# An antibody Fv against a putative GNAT family acetyltransferase

Target, a putative GNAT family acetyltransferase from Pseudomonadota: MILHTPRLTLTPCTPQDCPDFVALEQDPDVMRYLNGGKPVDRATADPDADFLMPDGTEPHVWTARRHDGAFVGWFCLWPNEDGSAELGYRLKRTEWGQGLACEGAKVLVSWGFEKAGYERITACTSVENTGSRRVVEKVGMTHMRTENGEAWYQITQL

Starting Fv: VH: EVQLQQSGAELVRAGSSVKMSCKASGYTSTDSDFNWVKQRPGQGLEWIGYIDDTEGFTKYNEKFKGKTTLTVDKSSSTAYMQLRSLTSEDSAVYFCARTNFIEYHPILEYWGQGTTLTVSS VL: DIQMTQTTSSLSASLGDRVTISCRASQDIFGFLNWYQQKPDGTVSLLIYYSSKLSSGVPSRFSGSGSGTDYSLTISNLEQEDIATYFCQQGLFLPYTFGGGTKLEIK

The predicted pose of the binder on its target:
């Protein structure tokens, strides 16, 4: 399913996106709250780590591009065991501060409710990651709990 | 330097609506918010909500959801707050404040002078 | 909602005194604590952000400290212009919430 926003096109990821996904992992600002704030070496990283970038084969990941084709980042909506889904995203540092994370997340949340049939969508981020907290707040999520320095948010279908 | 100019004092009848404004001037960063804060006489400060001046996203304190509507005119850098179904409990000074992000911390750094609302029966 | 408590609603002190105003959050706010000054004419301005950092133009006699749930604002060498009400505010989670305020008066 291809999703459109005023400035973005979200397309199901493909293996051709992998070099761009790996490049995100090399930016210490992008990884600030992941992997101990360090760039990822995929040869030595834990293959089960939640923060690992998709390799383009994942069924729940969308590659985000500007309408001219420029890579912006990725968004995901991962199914949880309880029937909810978890929102995630990661954008290039040069694309921050323009509302693009919220723009893409909002269309994906709407799709999750209207087409994928989820009744509840969650997100988790470091308490100290103010940028991520602002995105989920503007998407309409409510803070539910804080555990071990991680803030958990949710939004429910009305 | 950012400056916030709010509209003048209002005297209105209970049951009516009022719309007040907050105009920003000076240098501002992108992706910022207009916040609104209520202060009843002799009392503390209460956050009402904010509106993002890039996408128009709003967040309301649940206590004020249904009482208030926030809008923004990006071309004039002016935020508006409408209060409806006014009662004496709505008599207060209403401040607007603009968020600045300093080292990723959202700070209500710039404040308007306040708009006094008096609701008469 | 995170409740912010300033147990002292008013304080009287003499010029030159050192005054400390306390603020407590109902849960850990991870240093996301701001202090505001409201002058008698109603003007509100930022003094301290992120628990201890001075806003631009604020005199160095103002300082903030604290962590977790407990925070304080200290004014050293109290001056006449410091007559105001001081509010703490948490900026971690919505809704943003303020303490009840501490009114400072000069004897």
């Amino acid at each position: 399913m291809i999703l459109h926003t005023p400035r973005l096109t979200l397309t199901p990821c493909t293996p051709q996106d992998c070099p761009d996904f790996v490049a995100l992992e090399q930016d210490p600002d992008v990884m600030r709250y992941l992997n101990g704030g360090k760039p990822v070496d995929r040869a030595t990283a834990d293959p089960d780590a939640d923060f690992l970038m998709p390799d383009g084969t994942e069924p729940h990941v969308w590659t985000a591009r500007r309408h001219d084709g420029a890579f912006v980042g990725w968004f995901c909506l991962w199914p949880n065991e309880d029937g909810s889904a978890e929102l995630g995203y990661r954008l290039k540092r040069t694309e921050w501060g323009q509302g693009l994370a919220c723009e893409g997340a909002k269309v994906l949340v709407s799709w999750g409710f209207e087409k994928a049939g989820y009744e509840r969508i969650t997100a988790c981020t470091s308490v100290e990651n103010t940028g991520s907290r602002r995105v989920v707040e503007k998407v309409g999520m409510t803070h539910m709990r804080t555990e071990n320095g991680e803030a958990w948010y949710q939004i429910t279908q009305l | 330097e950012v400056q916030l100019q709010q509209s003048g004092a209002e005297l209105v009848r209970a049951g009516s609506s009022v719309k007040m404004s907050c105009k920003a001037s000076g240098y501002t960063s992108t992706d910022s918010d207009f916040n609104w804060v209520k202060q009843r006489p002799g009392q503390g400060l209460e956050w009402i909500g904010y509106i993002d001046d890039t996408e128009g996203f709003t967040k309301y304190n649940e206590k004020f959801k249904g009482k208030t509507t926030l809008t923004v005119d990006k071309s004039s850098s002016t935020a508006y707050m409408q209060l409806r179904s006014l009662t004496s409990e709505d008599s207060a000074v209403y401040f607007c404040a603009r968020t600045n992000f300093i080292e990723y911390h959202p700070i209500l750094e710039y404040w308007g002078q306040g708009t006094t609302l008096t609701v008469s029966s | 909602d995170i409740q912010m408590t300033q147990t002292t609603s008013s304080l009287s002190a003499s010029l030159g005194d050192r005054v400390t105003i306390s603020c407590r959050a109902s849960q850990d706010i991870f240093g996301f604590l701001n202090w505001y000054q409201q002058k008698p004419d109603g003007t509100v301005s930022l003094l301290i952000y992120y628990s201890s950092k001075l806003s631009s133009g604020v005199p160095s006699r103002f300082s903030g400290s604290g962590s977790g749930t407990d925070y304080s604002l200290t004014i050293s060498n109290l001056e006449q212009e410091d007559i105001a009400t001081y509010f703490c505010q948490q900026g971690l989670f919505l809704p943003y919430t303020f303490g009840g305020g501490t009114k400072l008066e000069i004897k």

The site centers on a helical stretch carrying T130, R133, R134, E137 and K138. Around it lie V127 and E128, the loop from W96 to G99, and R32, K106 and H143.

Binder residues take the prefix H: (heavy chain) or L: (light chain), and target residues take none. Numbering is sequential along each chain. Each mutant is made from the parent, the best design so far. All structures are computed, and the effect of each change is inferred from those predictions rather than measured.

## The central helix and its flanks

The first mutant combines H:D33Q, H:P106T and L:L92E. In the parent, H:D33 forms salt bridges with R134 and K138, H:P106 rests on T130, and L:L92 touches V127 while its backbone hydrogen-bonds to R133. The predicted effect on binding is strongly detrimental. No reliable pose emerges, possibly because glutamine cannot balance the helix's positive charge and glutamate suits the nonpolar V127 poorly.

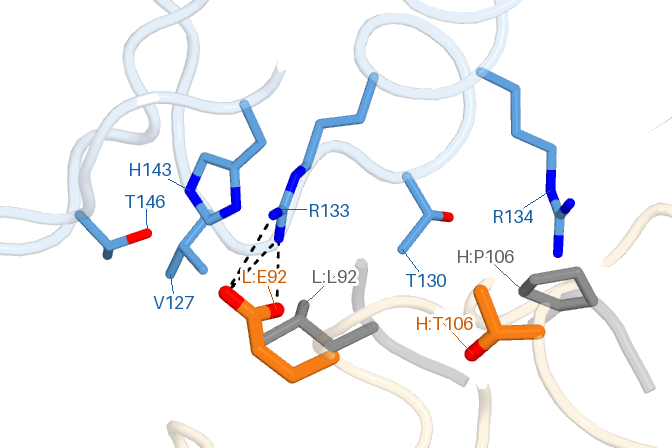
L:L92E and H:P106T near V127, T130 and R133, with old side chains gray, new ones orange and target residues blue. Only one of the repeated predictions is pictured each time, with dashes for its possible hydrogen bonds; the description keeps to bonds found in a majority of the models.

Next come H:E55F, H:E103D and H:Y104H. H:E55 pairs with R7 but lies near the target's own E103, H:E103 has no steady partner, and H:Y104 leans on R32 with a backbone hydrogen bond to T130. Introduce these changes and predicted binding improves, making this the new parent. H:F55 lies against G99, H:H104 keeps the backbone bond, and H:K59 gains a hydrogen bond to the M141 backbone. Relief of repulsion from the target's E103 may contribute, though no change is tested alone.

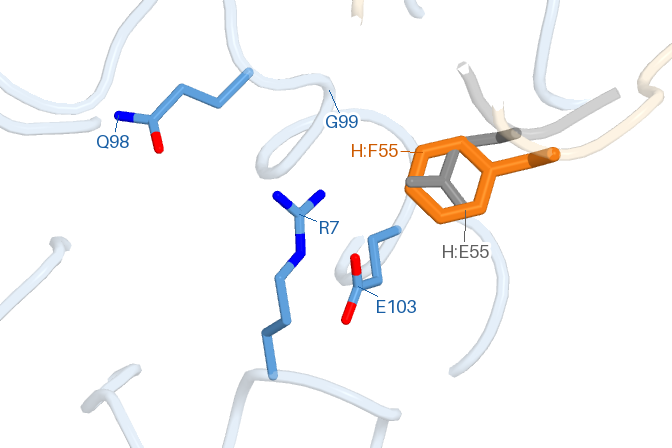
H:E55F with the target's R7, Q98, G99 and E103.

H:F57M, L:F30I and L:L92M alter opposite sides of the site. H:F57 covers K106 and K138, L:F30 covers V127 and T146, and the L:L92 backbone bonds to R133. What this mutant does to modelled binding is reduce it sharply. Its placement is uncertain, but flat rings may fit these surfaces better than aliphatic chains.

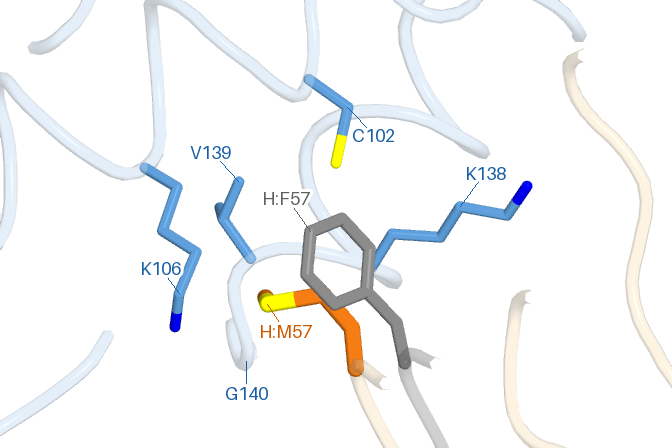
H:F57M beside K106, K138 and G140.

H:D33G, H:F101V and L:F30Y change the acid facing R134 and K138, the ring on R134, and the ring on V127 and T146. Their computed effect is severely detrimental, and no pose can be trusted. The heavy-chain changes plausibly deprive R134 of both a countercharge and a surface to lie on.

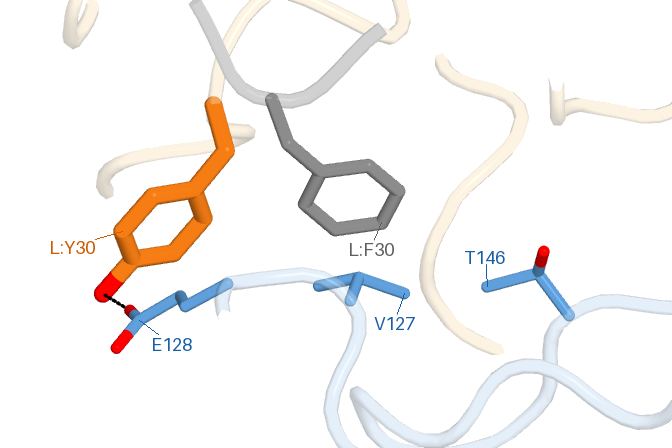
L:F30Y near V127, E128 and T146.

In H:D33W, H:F55R and L:L94R, the same aspartate is replaced along with the residues touching G99 and E137, respectively. Make these changes and expected binding declines steeply. The Fv finds no settled position. Removing an acid while adding arginines probably suits this largely basic site poorly.

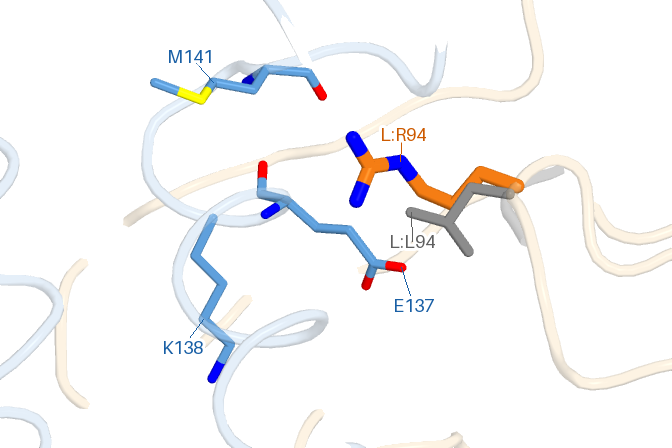
L:L94R overlaid on the parent's pose, near E137, K138 and M141.

H:F57E, L:L92W and L:L94Y replace the ring on K106 and K138 and the leucines at R133 and E137. Relative to the parent, the mutant greatly reduces predicted binding. New contacts cannot be assigned. Glutamate may not make up for lost packing even near lysines, and the larger light-chain residues may crowd the helix.

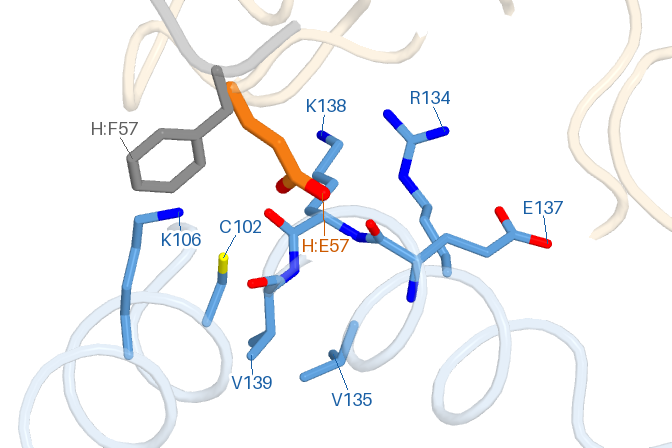
H:F57E overlaid on the parent's pose, near K106, E137 and K138.

## Heavy-chain loops and the light-chain edge

H:T30L, H:D33Y and H:K59D change a residue grazing G97, the partner of R134 and K138, and the lysine bonded to the M141 backbone. The effect on modelled binding is highly unfavorable. No dependable structure results, but the loss of H:D33 is again a suspect, and aspartate cannot donate the lysine's hydrogen bond.

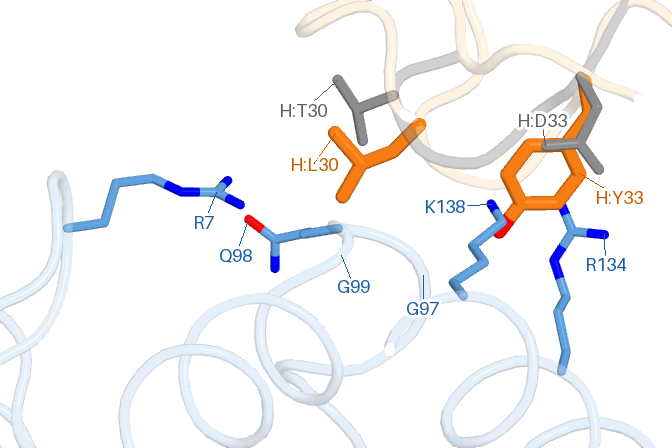
H:D33Y and H:T30L overlaid on the parent's pose, with G97, R134 and K138.

The next mutant carries H:H104L, L:F30E and L:L92M. H:H104 and L:L92 bond through their backbones to T130 and R133, while L:F30 lies over V127 and T146. Introduce this set and computed binding falls far, with no clear pose. Backbone bonds can in principle survive substitution, so side-chain fit or a charge beside V127 may be responsible.

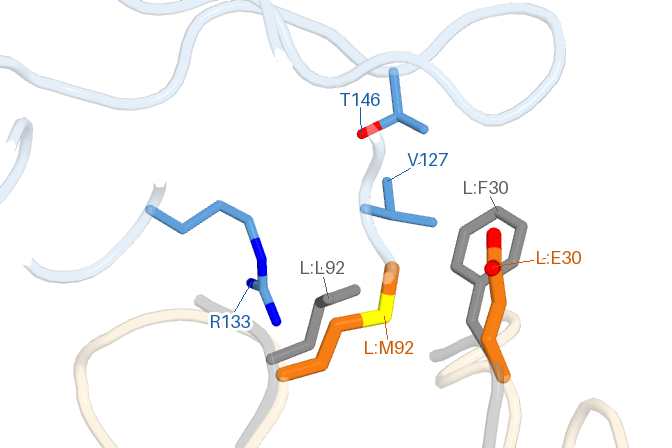
L:L92M and L:F30E near V127, R133 and T146.

H:Y50D, L:F30P and L:F93R each remove a ring: from K138, from V127 and T146, and from H143, A151 and Y153, respectively. What they do to predicted binding is weaken it greatly. The complex is poorly defined. Lost packing could explain this, as could an arginine placed near R133.

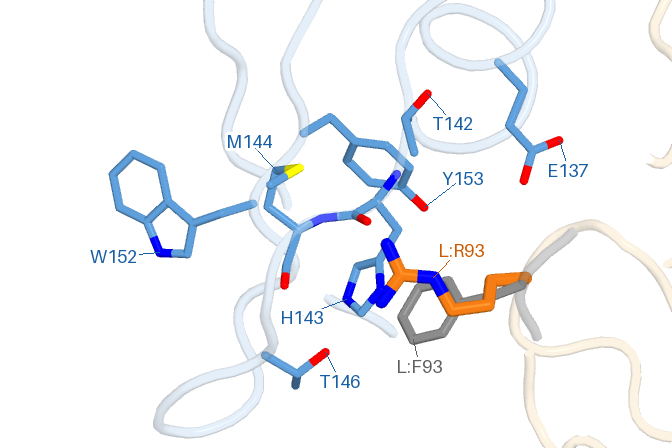
L:F93R overlaid on the parent's pose, near H143, T146 and Y153.

H:D33F, L:F30Q and L:F32Y replace the acid at R134 and K138, the ring on V127 and T146, and the ring on E128 and T130. The expected effect on binding is very damaging, leaving no credible pose. Glutamine, glycine, tryptophan, tyrosine and phenylalanine in place of H:D33 all accompany large losses. That suggests charge matters here, although other changes are always present.

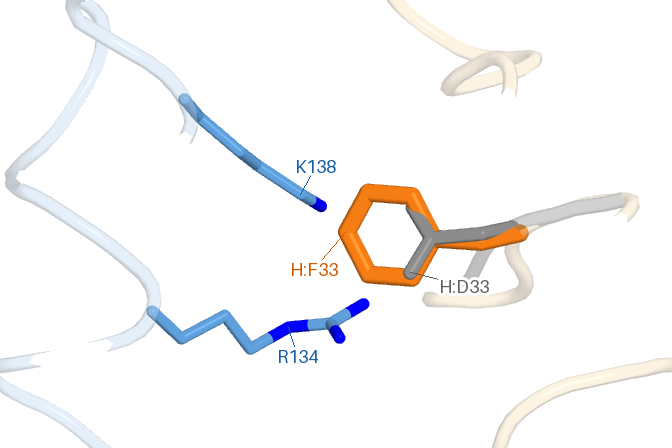
H:D33F overlaid on the parent's pose, beside R134 and K138.

## Around R133 and R134

H:F101L, L:L92Y and L:L94G alter the residues that meet R134, R133 and E137, respectively. Put them in and the result is a large decline in predicted binding. The geometry is unresolved, but leucine lacks an aromatic face for the arginine, and glycine offers E137 no side chain.

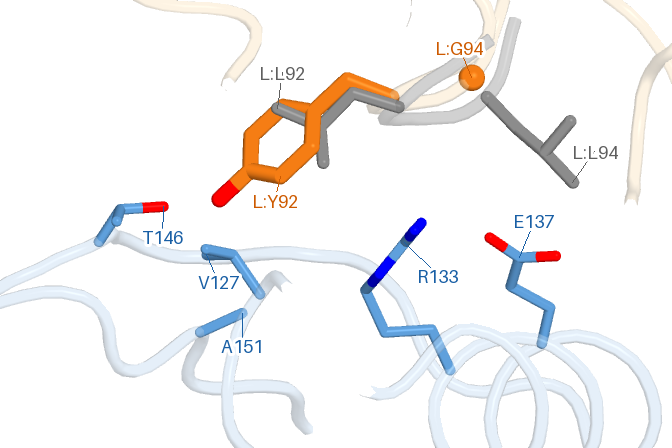
L:L92Y and L:L94G overlaid on the parent's pose, near V127, R133 and E137.

H:D52N, H:F101G and L:G91D change an acid paired with K138, the ring on R134, and a glycine that just brushes R133. This mutant reduces modelled binding severely and has no reliable placement. Any attraction between L:D91 and R133 apparently fails to offset the combined disruption.

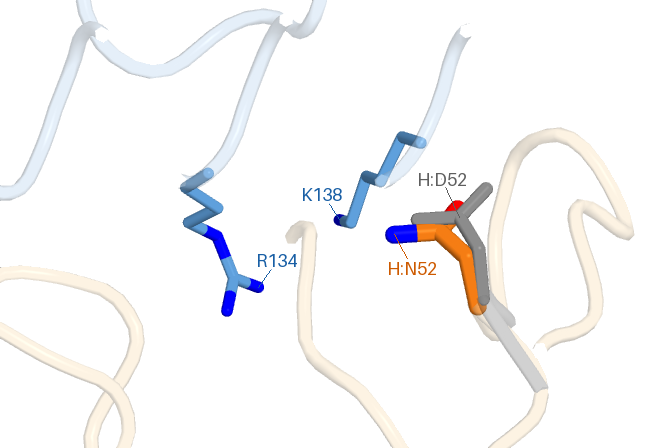
H:D52N overlaid on the parent's pose, beside R134 and K138.

L:F30Y, L:G31K and L:F93D are confined to the light chain. L:F30 touches V127 and T146, L:G31 has no lasting contact, and L:F93 lies on H143, A151 and Y153. The predicted effect on binding is favorable, and this mutant becomes the parent.

L:D93 gives up the ring's packing for a salt bridge with R133, L:Y30 rests on V127 and E128, and L:K31 has no steady partner. Elsewhere, H:D31 gains contact with Q98 and G99, and H:Y50 with R134, while the bonds from H:K59 to M141 and H:H104 to T130 disappear. The new salt bridge is a plausible cause, though it is not isolated. L:F30Y is tolerated here, which points to the heavy-chain changes as the problem in its earlier mutant.

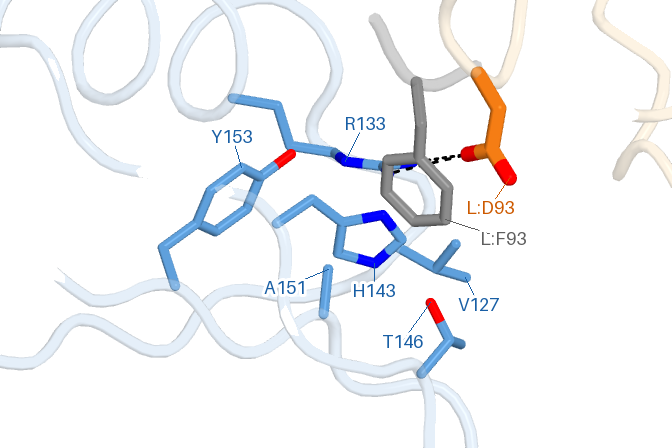
L:F93D among R133, H143, A151 and Y153.

## CDR-H3 and the neighbors of K138

H:T99D, H:P106V and L:L94E replace a threonine skimming R134, the proline now against T130 and R134, and the leucine on E137. Introduce them and computed binding drops steeply. No pose is well supported. Repulsion between L:E94 and E137 is possible, as is a loosening of CDR-H3 without its proline.

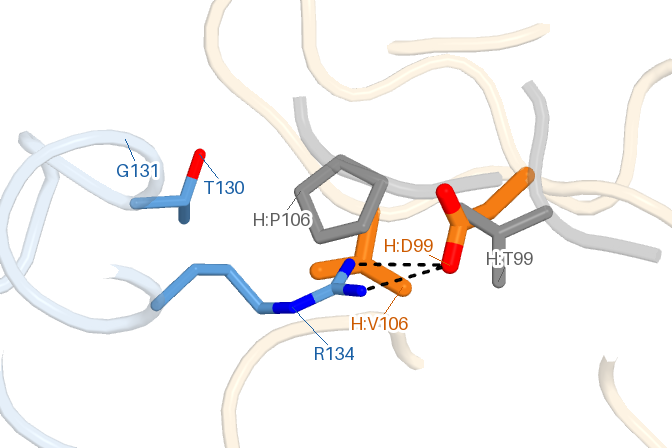
H:P106V and H:T99D near T130, G131 and R134.

H:T99D and H:P106V return, now with H:F34I at a position that makes no steady target contact. What this mutant does to predicted binding is reduce it greatly. H:D99 does form a salt bridge with R134, but H:V106 loses touch with the target. H:Y50 loses a hydrogen bond to E137, and H:H104 leaves W96 and trades its backbone bond with G131 for simple packing. The shared pair of changes probably disturbs the loop's fit by more than an added salt bridge can repay.

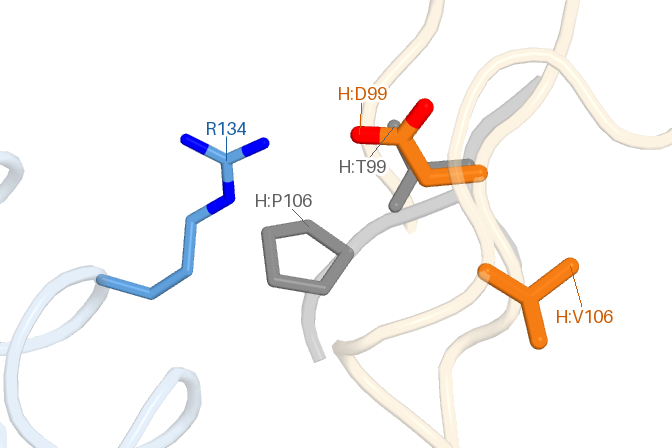
H:P106V and H:T99D beside R134, with the parent overlaid on the mutant's pose.

H:D31Q, H:D52E and H:D103Q each replace an aspartate. H:D31 and H:D52 pair with K138, H:D31 also touches Q98 and G99, and H:D103 now pairs with R32. The modelled effect on binding is strongly detrimental, with no trustworthy pose. The glutamines remove countercharges, and glutamate may be too long for its place beside K138.

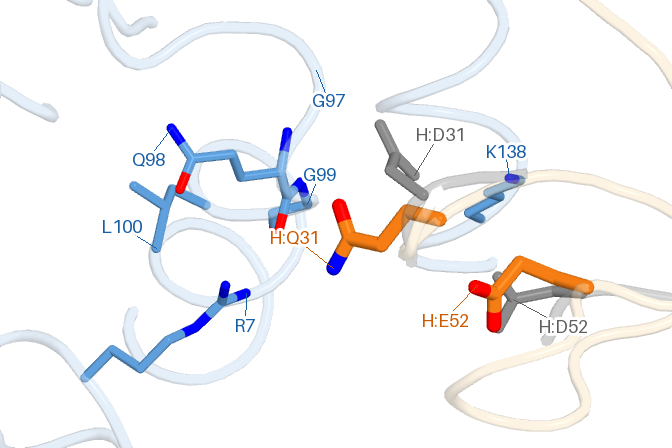
H:D31Q and H:D52E overlaid on the parent's pose, near Q98, G99 and K138.

## The whole interface

The best design carries H:E55F, H:E103D, H:Y104H, L:F30Y, L:G31K and L:F93D. It is predicted to bind far better than the starting Fv, with moderate confidence in the modelled interface.

Final Fv: VH: EVQLQQSGAELVRAGSSVKMSCKASGYTSTDSDFNWVKQRPGQGLEWIGYIDDTFGFTKYNEKFKGKTTLTVDKSSSTAYMQLRSLTSEDSAVYFCARTNFIDHHPILEYWGQGTTLTVSS VL: DIQMTQTTSSLSASLGDRVTISCRASQDIYKFLNWYQQKPDGTVSLLIYYSSKLSSGVPSRFSGSGSGTDYSLTISNLEQEDIATYFCQQGLDLPYTFGGGTKLEIK

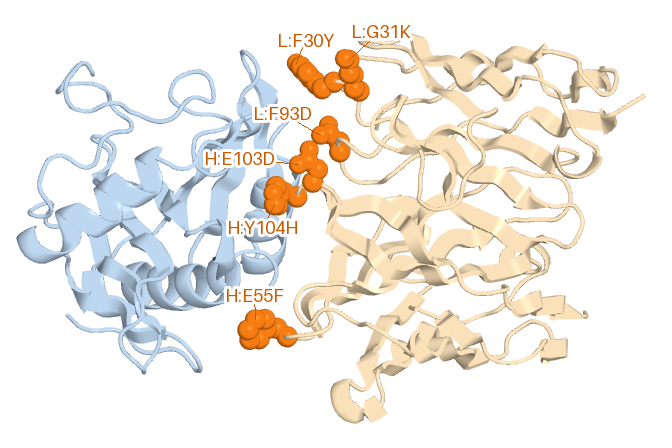
The final complex, with the target pale blue, the binder pale orange and side chains that differ from the start as orange spheres.

The predictions favor aspartates facing the target's basic residues: H:D31, H:D33 and H:D52 around K138, H:D33 also at R134, L:D93 at R133, and H:D103 at R32. Around these they favor aromatic packing, with H:Y50, H:F57 and H:F101 along the central helix, H:F55 on K106, and L:Y30 and L:F32 over V127, E128 and T130. Proline at H:106 and leucines at L:92 and L:94 complete the fit.

Because changes always come in groups, advice on any one position is an inference. The predictions argue against neutralizing the aspartates, removing the rings along the helix, replacing that proline or those leucines, and placing like charges near the target's E103, R133 or E137. A new salt bridge seems most useful where it leaves the packing on the central helix intact.